User: The target is the cell division protein ZapA from an unclassified Candidatus Dependentiae bacterium, possibly just one domain of it: MKQEVEHYSVTICGEVYSLISDEGSGTVGELASHVDSLMKQVSNRMKSPDQKKAAVMVALMLAREVRLLEKTVLQNYQKSEYLIDLIDREISAL

The starting binder is a nanobody: QVQLVESGGGLVQAGGSLRLSCAASGSTSGIIMRGWYRQAPGKQRELVAAIMRLGYTDYADSVKGRFTLSRDNAKNTVYLQMNSLKPEDTAVYYCNVRSSGQYWGQGTQVTVSS

Co-folded model of the target and the binder:
């Protein structure tokens, strides 16, 4: 279950950000740590470090991950519908 | 709650085209999937086309190359452009969206005469 909406402060690449979430402090912390890690990985590969450019690249990387997950979710919807249809036919035959 | 209004169905001759529209209203910010299903008499309902929030799009094999799903996010509307229609495309077409729940339109009849 999600908790009430709360205010949190996180640190990413040495900068503090305030945000609101109903996911709880553990989840918010894990997400911030993941973004911080991606920012550092991207920045380390840059010829001239630029936090704004790094952040845009991280956002694009995450958007690409979501696109891959969208495919899986849609496939799961179709699998679930197929299975429900099979079960309904079997129950109706009883 | 999400409300769906479908339009654009009808009777058309084989080889013709139709464009279906589905406008969503209500609590639409949480929608992760919009699409179209169809059901012909005596057959199971099947997915025709779907688009996910970030644009992953898929089509049934039987309609690839002939049908195009598009959207207008400002109007909360998805469109199904159906070209090169065949009698086998005859069915009731249902708009479907998914969010925290699943919502369906009332259905619109598409009839393709040979």
């Amino acid at each position: 279950m999600k908790q009430e909406v709360e205010h949190y402060s996180v640190t990413i690449c040495g900068e503090v950000y305030s945000l609101i979430s109903d996911e709880g402090s553990g989840t918010v912390g894990e997400l911030a740590s993941h973004v911080d890690s991606l920012m550092k990985q991207v920045s380390n590969r840059m010829k001239s470090p630029d936090q704004k450019k790094a952040a845009v690249m991280v956002a694009l990387m995450l958007a690409r991950e979501v696109r891959l997950l969208e495919k899986t979710v849609l496939q799961n919807y179709q699998k679930s519908e197929y299975l429900i249809d099979l079960i309904d036919r079997e129950i109706s035959a009883l | 709650q999400v409300q769906l209004v479908e339009s654009g169905g009808g009777l058309v001759q084989a080889g013709g085209s139709l464009r279906l529209s589905c406008a969503a209203s209500g609590s639409t910010s949480g929608i992760i999937m919009r699409g179209w299903y169809r059901q012909a008499p005596g057959k199971q309902r099947e997915l025709v086309a779907a688009i996910m929030r970030l644009g992953y799009t898929d089509y049934a094999d039987s309609v690839k190359g002939r049908f195009t799903l598009s959207r207008d996010n400002a109007k909360n509307t998805v469109y199904l452009q159906m070209n090169s229609l065949k009698p086998e495309d005859t069915a009731v077409y249902y708009c479907n969206v998914r969010s925290s729940g699943q919502y369906w339109g009332q259905g619109t009849q598409v009839t393709v005469s040979s």

Where do they meet?

Model: Along a helical stretch of the target, from about A63 to D85. The binder's CDR2 loop covers target E70 and its neighbours, while binder M33 lies against target L74 and Y77. Further along, binder Y37 and R98 meet target E81. Numbering is sequential along each chain, with no antibody scheme applied.

Every structure and binding effect here is computed, not measured. Each step is compared with the template, meaning the best design so far.

User: Is the M52Y variant predicted to bind more strongly than the starting design?

Model: No, far more weakly. Binder M52, in CDR2, rests against target E70 and V73, but with tyrosine there the complex has no reliable pose. A rigid ring may not fit where flexible methionine does. M52 stays.

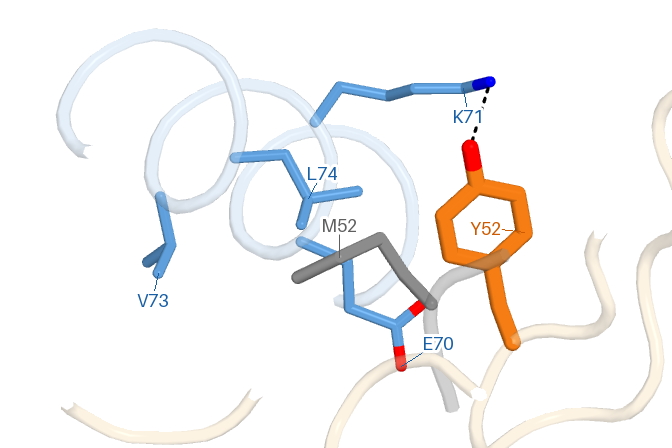
M52Y near target E70, K71, V73 and L74, with the old side chain gray, the new one orange and target residues blue. The close-ups each come from a single predicted structure, whose polar contacts are dashed; the text counts only contacts that most of the models share.

User: With L54W, would the binder be expected to hold the target more firmly?

Model: Yes, more firmly. Binder L54, also in CDR2, lies against target A63, V66 and E70, with backbone hydrogen bonds to R67 and E70. Tryptophan keeps the V66 and E70 contacts, including the E70 bond, and gives up the others. Its broad ring may cover that surface better, though the contacts alone don't explain the gain. W54 enters the template.

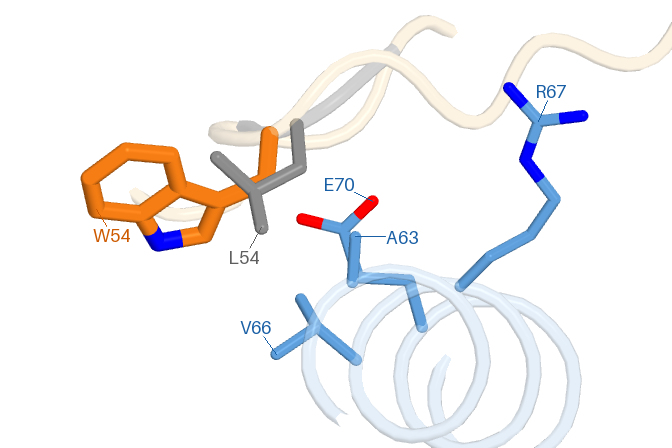
L54W beside target A63, V66, R67 and E70.

User: How would you describe the predicted impact of M52K on binding?

Model: Strongly negative, most likely. In the template, binder M52 touches target E70, V73 and L74; with lysine, no dependable pose emerges. Lysine could in principle pair with E70, but its charge probably sits badly against V73 and L74. Together with the tyrosine result, this suggests a need for something both flexible and nonpolar, so methionine remains.

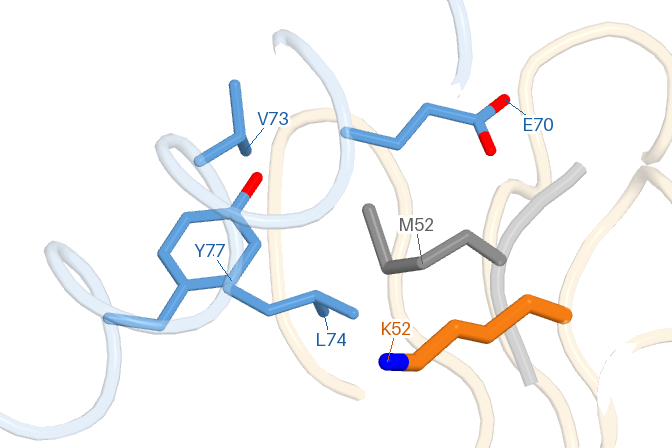
M52K among target E70, V73, L74 and Y77.

User: Is G55I a stronger binder than the template in the predictions?

Model: Yes, stronger. Binder G55, in CDR2, offers only a backbone hydrogen bond to target E70. Isoleucine keeps that bond and adds packing against target A63, V66 and R67. It plausibly covers a nonpolar patch that glycine, having no side chain, cannot reach. I55 is carried forward.

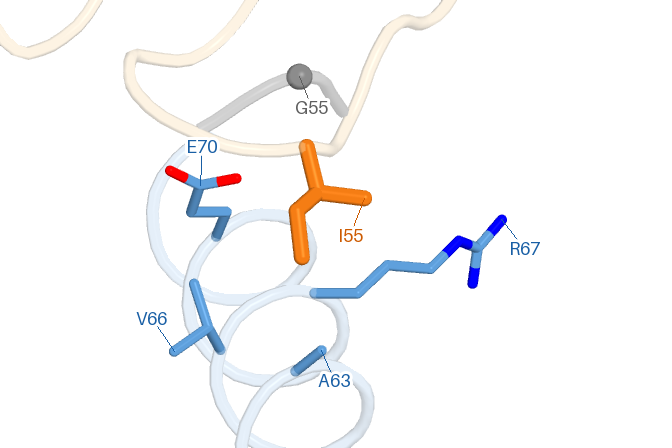
G55I facing target A63, V66, R67 and E70.

User: Would Q102R give a firmer modelled hold?

Model: Yes, a firmer one. Binder Q102, in CDR3, only grazes target E81, whereas arginine forms a salt bridge with it and lies against target I84. The long, positively charged side chain seems to suit an acid with a nonpolar neighbour.

Other contacts shift too, so the salt bridge may not be the whole cause. Binder Q44 gains contact with target Y82, binder R98 hydrogen-bonds to target S80, and binder W104 meets E81, while binder Y37 loses its hydrogen bond to E81. The template now carries W54, I55 and R102.

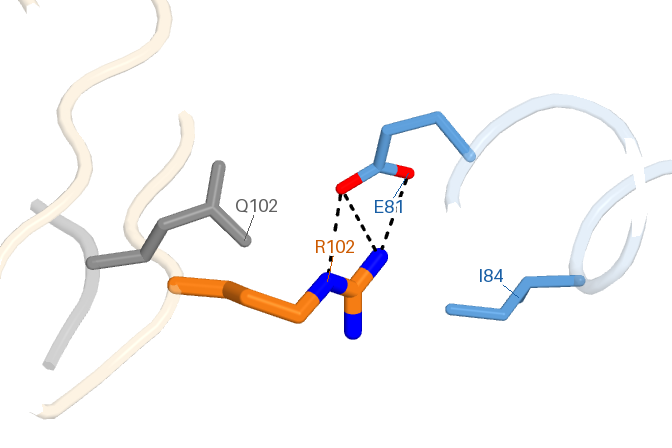
Q102R next to target E81 and I84.

User: What is the expected impact of I55Y?

Model: Negative, most likely. Like isoleucine, the binder's tyrosine reaches target A63, V66 and R67 and keeps the backbone bond to E70. However, binder W54 stops packing against E70, and the binder's framework residue L47 loses its contact with target L74. The bulkier ring may push its neighbours out of place. I55 is retained.

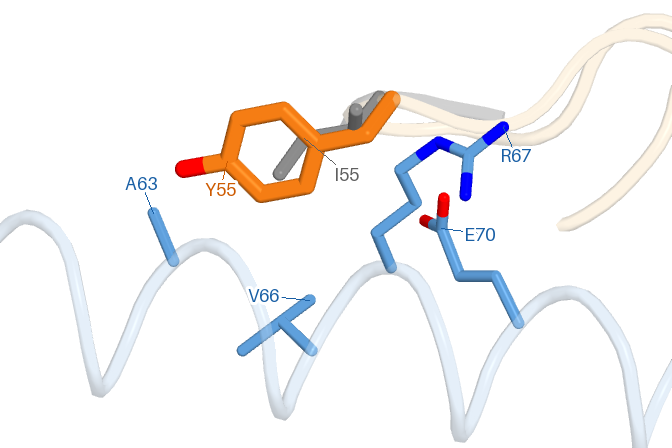
I55Y with target A63, V66, R67 and E70.

User: Is the D58H variant predicted to be stronger than the template?

Model: No, about equivalent. Binder D58, at the end of CDR2, only brushes target L74. Histidine makes fuller contact with that leucine, but the extra packing apparently adds little. The template keeps D58.

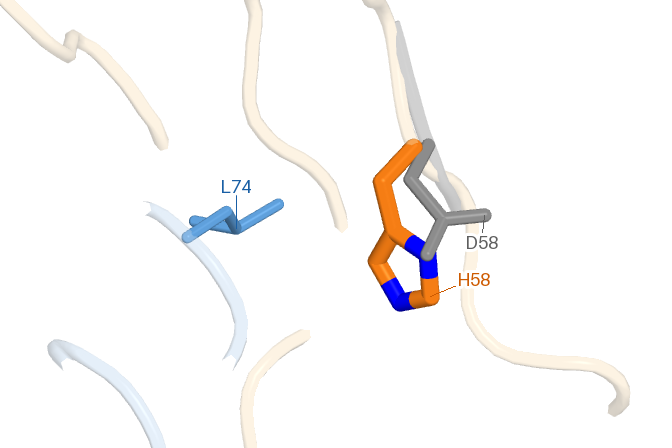
D58H beside target L74.

User: With M33Y, would the predicted grip be firmer?

Model: No, less firm. Binder M33, in CDR1, sits against target L74 and Y77. Tyrosine touches the same residues, but binder L47 loses L74. The stiffer, larger side chain may disturb the fit around that leucine, so M33 stays.

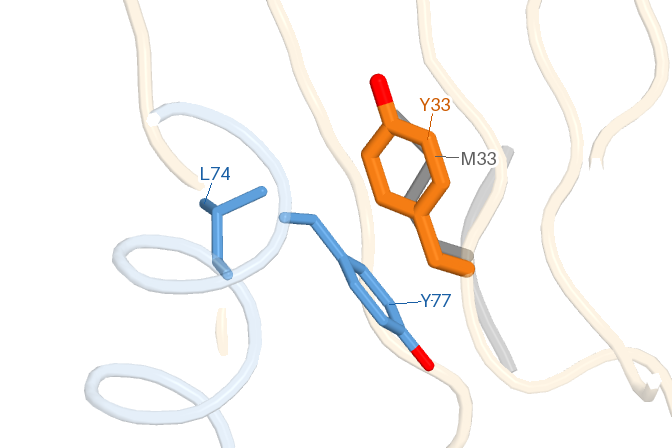
M33Y against target L74 and Y77.

User: How does I55H affect computed binding?

Model: Negatively, most likely. Binder I55 covers target A63, V66 and R67 and bonds to E70 through its backbone. Histidine loses all of this, leaving only a glancing contact with E70. A polar ring seems a poor match for the patch, and isoleucine remains.

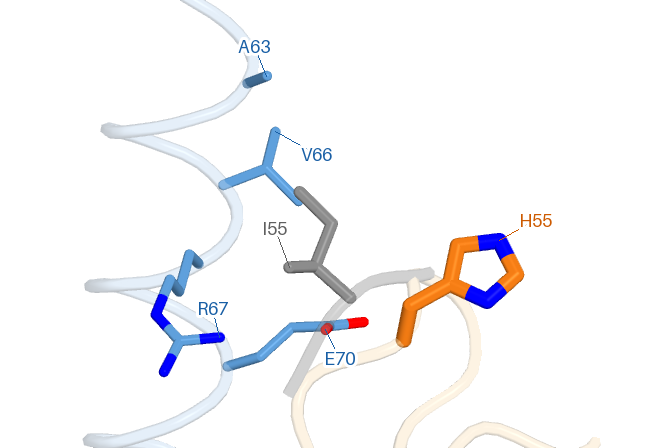
I55H near target A63, V66, R67 and E70.

User: Is Y56D expected to bind more strongly than the template?

Model: No, much more weakly. Binder Y56, in CDR2, spreads across target R67, E70, K71 and L74, with a backbone hydrogen bond to E70. With aspartate, the complex cannot be placed reliably. Despite the positive R67 and K71 nearby, a short acid probably sacrifices nonpolar coverage and may repel E70. Y56 stays.

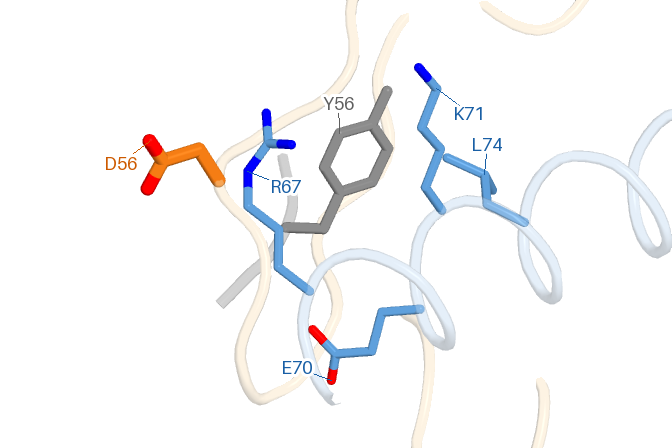
Y56D laid onto the earlier design's pose, with target R67, E70, K71 and L74.

User: If I55G restored the original glycine, would the modelled hold be firmer?

Model: No, less firm. The binder's backbone bond to target E70 survives, but the packing on target A63, V66 and R67 disappears, and binder L47 loses target L74. This supports the idea that the isoleucine side chain is useful with R102 present too. The template keeps it.

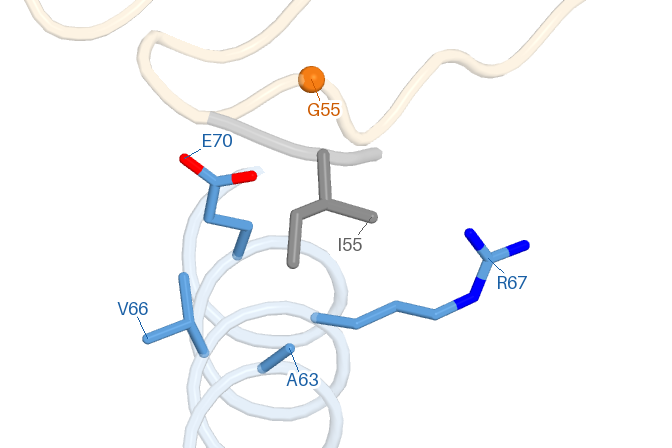
I55G opposite target A63, V66, R67 and E70.

User: What impact is predicted for Y56E?

Model: A strongly negative one, most likely. The binder's glutamate only skims target R67, losing tyrosine's packing and its backbone bond to E70. Binder I55 also comes away from target A63 and V66, and binder L47 from target L74.

Binder W54 picks up target A63 and a backbone bond to R67, and binder Q44 meets target D85, but these gains evidently don't compensate. Since both acids fare badly, reach is unlikely to be the only problem. Y56 remains.

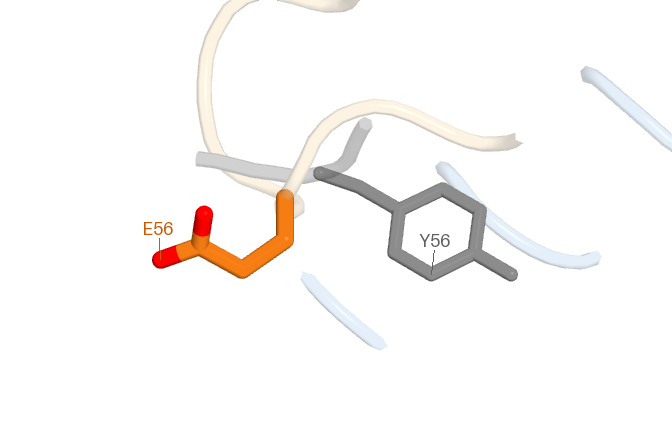
Y56E with the old binder laid onto the new pose, where no target residue is close enough to be drawn.

User: Is the R53K variant a stronger binder, as computed?

Model: No, roughly equivalent. Binder R53, in CDR2, hydrogen-bonds to target E70 through its backbone, and lysine does the same. With the bond and the positive charge both preserved, little change makes sense. R53 stays in the template.

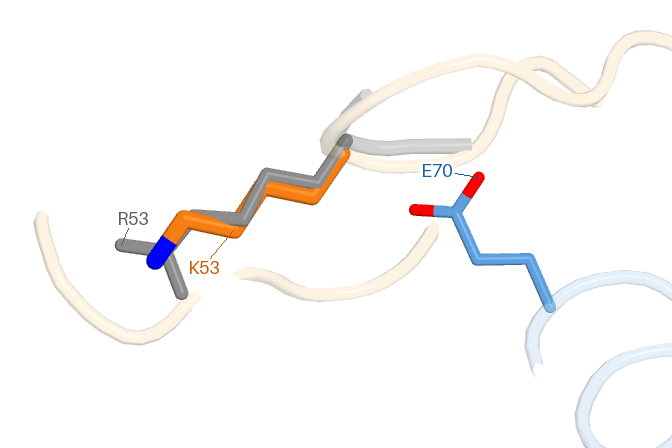
R53K beside target E70.

User: With D58I, would the binder be expected to hold on more firmly?

Model: No, less firmly. Isoleucine turns the binder aspartate's faint contact with target L74 into real packing, but binder L47 loses its own contact with L74. Histidine also reaches that leucine without benefit, so added contact here seems worth little, and isoleucine may crowd out L47. D58 is retained.

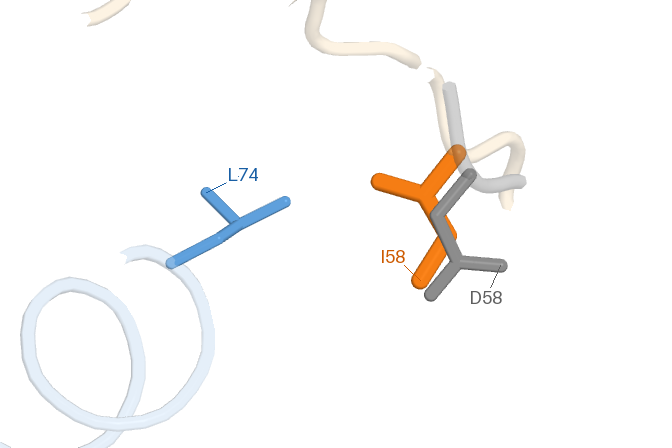
D58I next to target L74.

User: How would you describe the modelled impact of I32L?

Model: Negligible, most likely. Binder I32, in CDR1, just grazes target V73 and Y77, and leucine grazes only Y77. Exchanging similar nonpolar side chains at the rim of the interface apparently matters little. I32 stays.

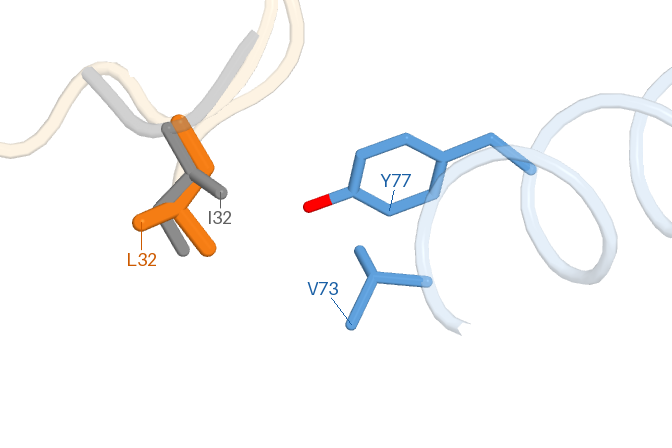
I32L near target V73 and Y77.

User: Is Y56L predicted to be stronger than the template?

Model: No, about equivalent. The binder's leucine keeps tyrosine's packing on target R67, E70 and K71 and the backbone bond to E70, but no longer reaches L74. Meanwhile, binder I32 settles against target Y77, and binder D58 forms a salt bridge with target K71, which may offset that loss. Set beside the acids, this suggests that uncharged, largely nonpolar bulk matters more here than an aromatic ring. The template keeps Y56.

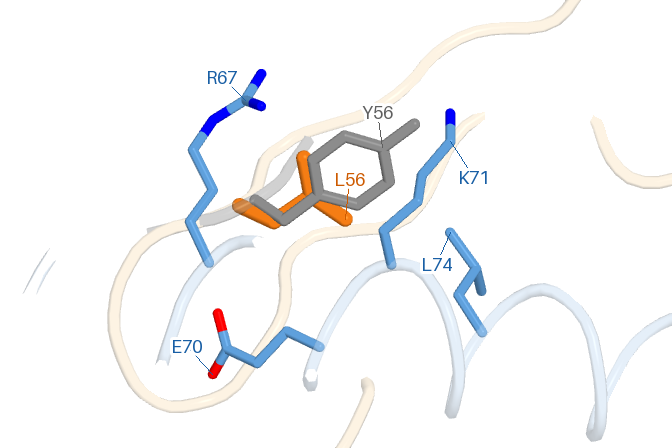
Y56L against target R67, E70, K71 and L74.

User: Which design comes out best overall?

Model: The one carrying L54W, G55I and Q102R: QVQLVESGGGLVQAGGSLRLSCAASGSTSGIIMRGWYRQAPGKQRELVAAIMRWIYTDYADSVKGRFTLSRDNAKNTVYLQMNSLKPEDTAVYYCNVRSSGRYWGQGTQVTVSS

It is predicted to bind far better than the starting design, although its modelled interface is only moderately certain.

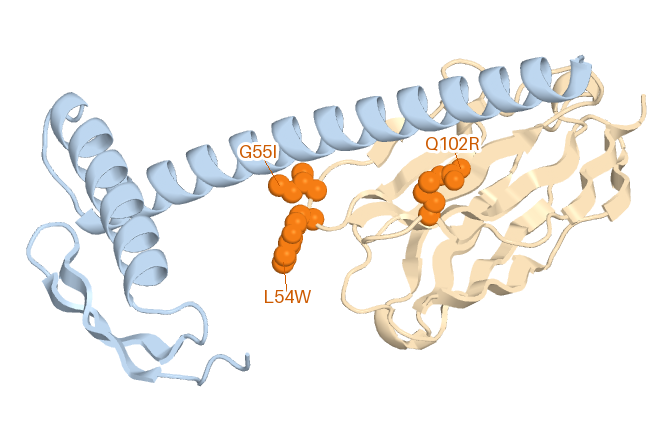
The whole final complex, with the target pale blue, the binder pale orange and the side chains that differ from the start as orange spheres.

User: So what does this target want from a binder?

Model: The predictions favor a CDR2 whose backbone, from positions 53 to 56, hydrogen-bonds to target E70 while its side chains cover the surrounding helix. They favor methionine at binder position 52 against target V73 and L74, tryptophan at 54 over V66 and E70, and isoleucine at 55 on A63, V66 and R67. At 56, either tyrosine or leucine serves.

Target L74 appears to need a snug nonpolar surround that includes binder M33 and L47; several variants predicted to be weaker lose the L47 contact. Around target E81, the predictions favor positive charge, supplied by binder R98 and R102. Binder positions 32 and 53 tolerate the similar side chains tried.

They disfavor tyrosine or lysine at binder position 52 and acids at 56 most strongly. Also to be avoided are tyrosine at 33, isoleucine at 58, and glycine, histidine or tyrosine at 55. An added contact does not ensure a predicted gain, particularly when a neighbour loses one.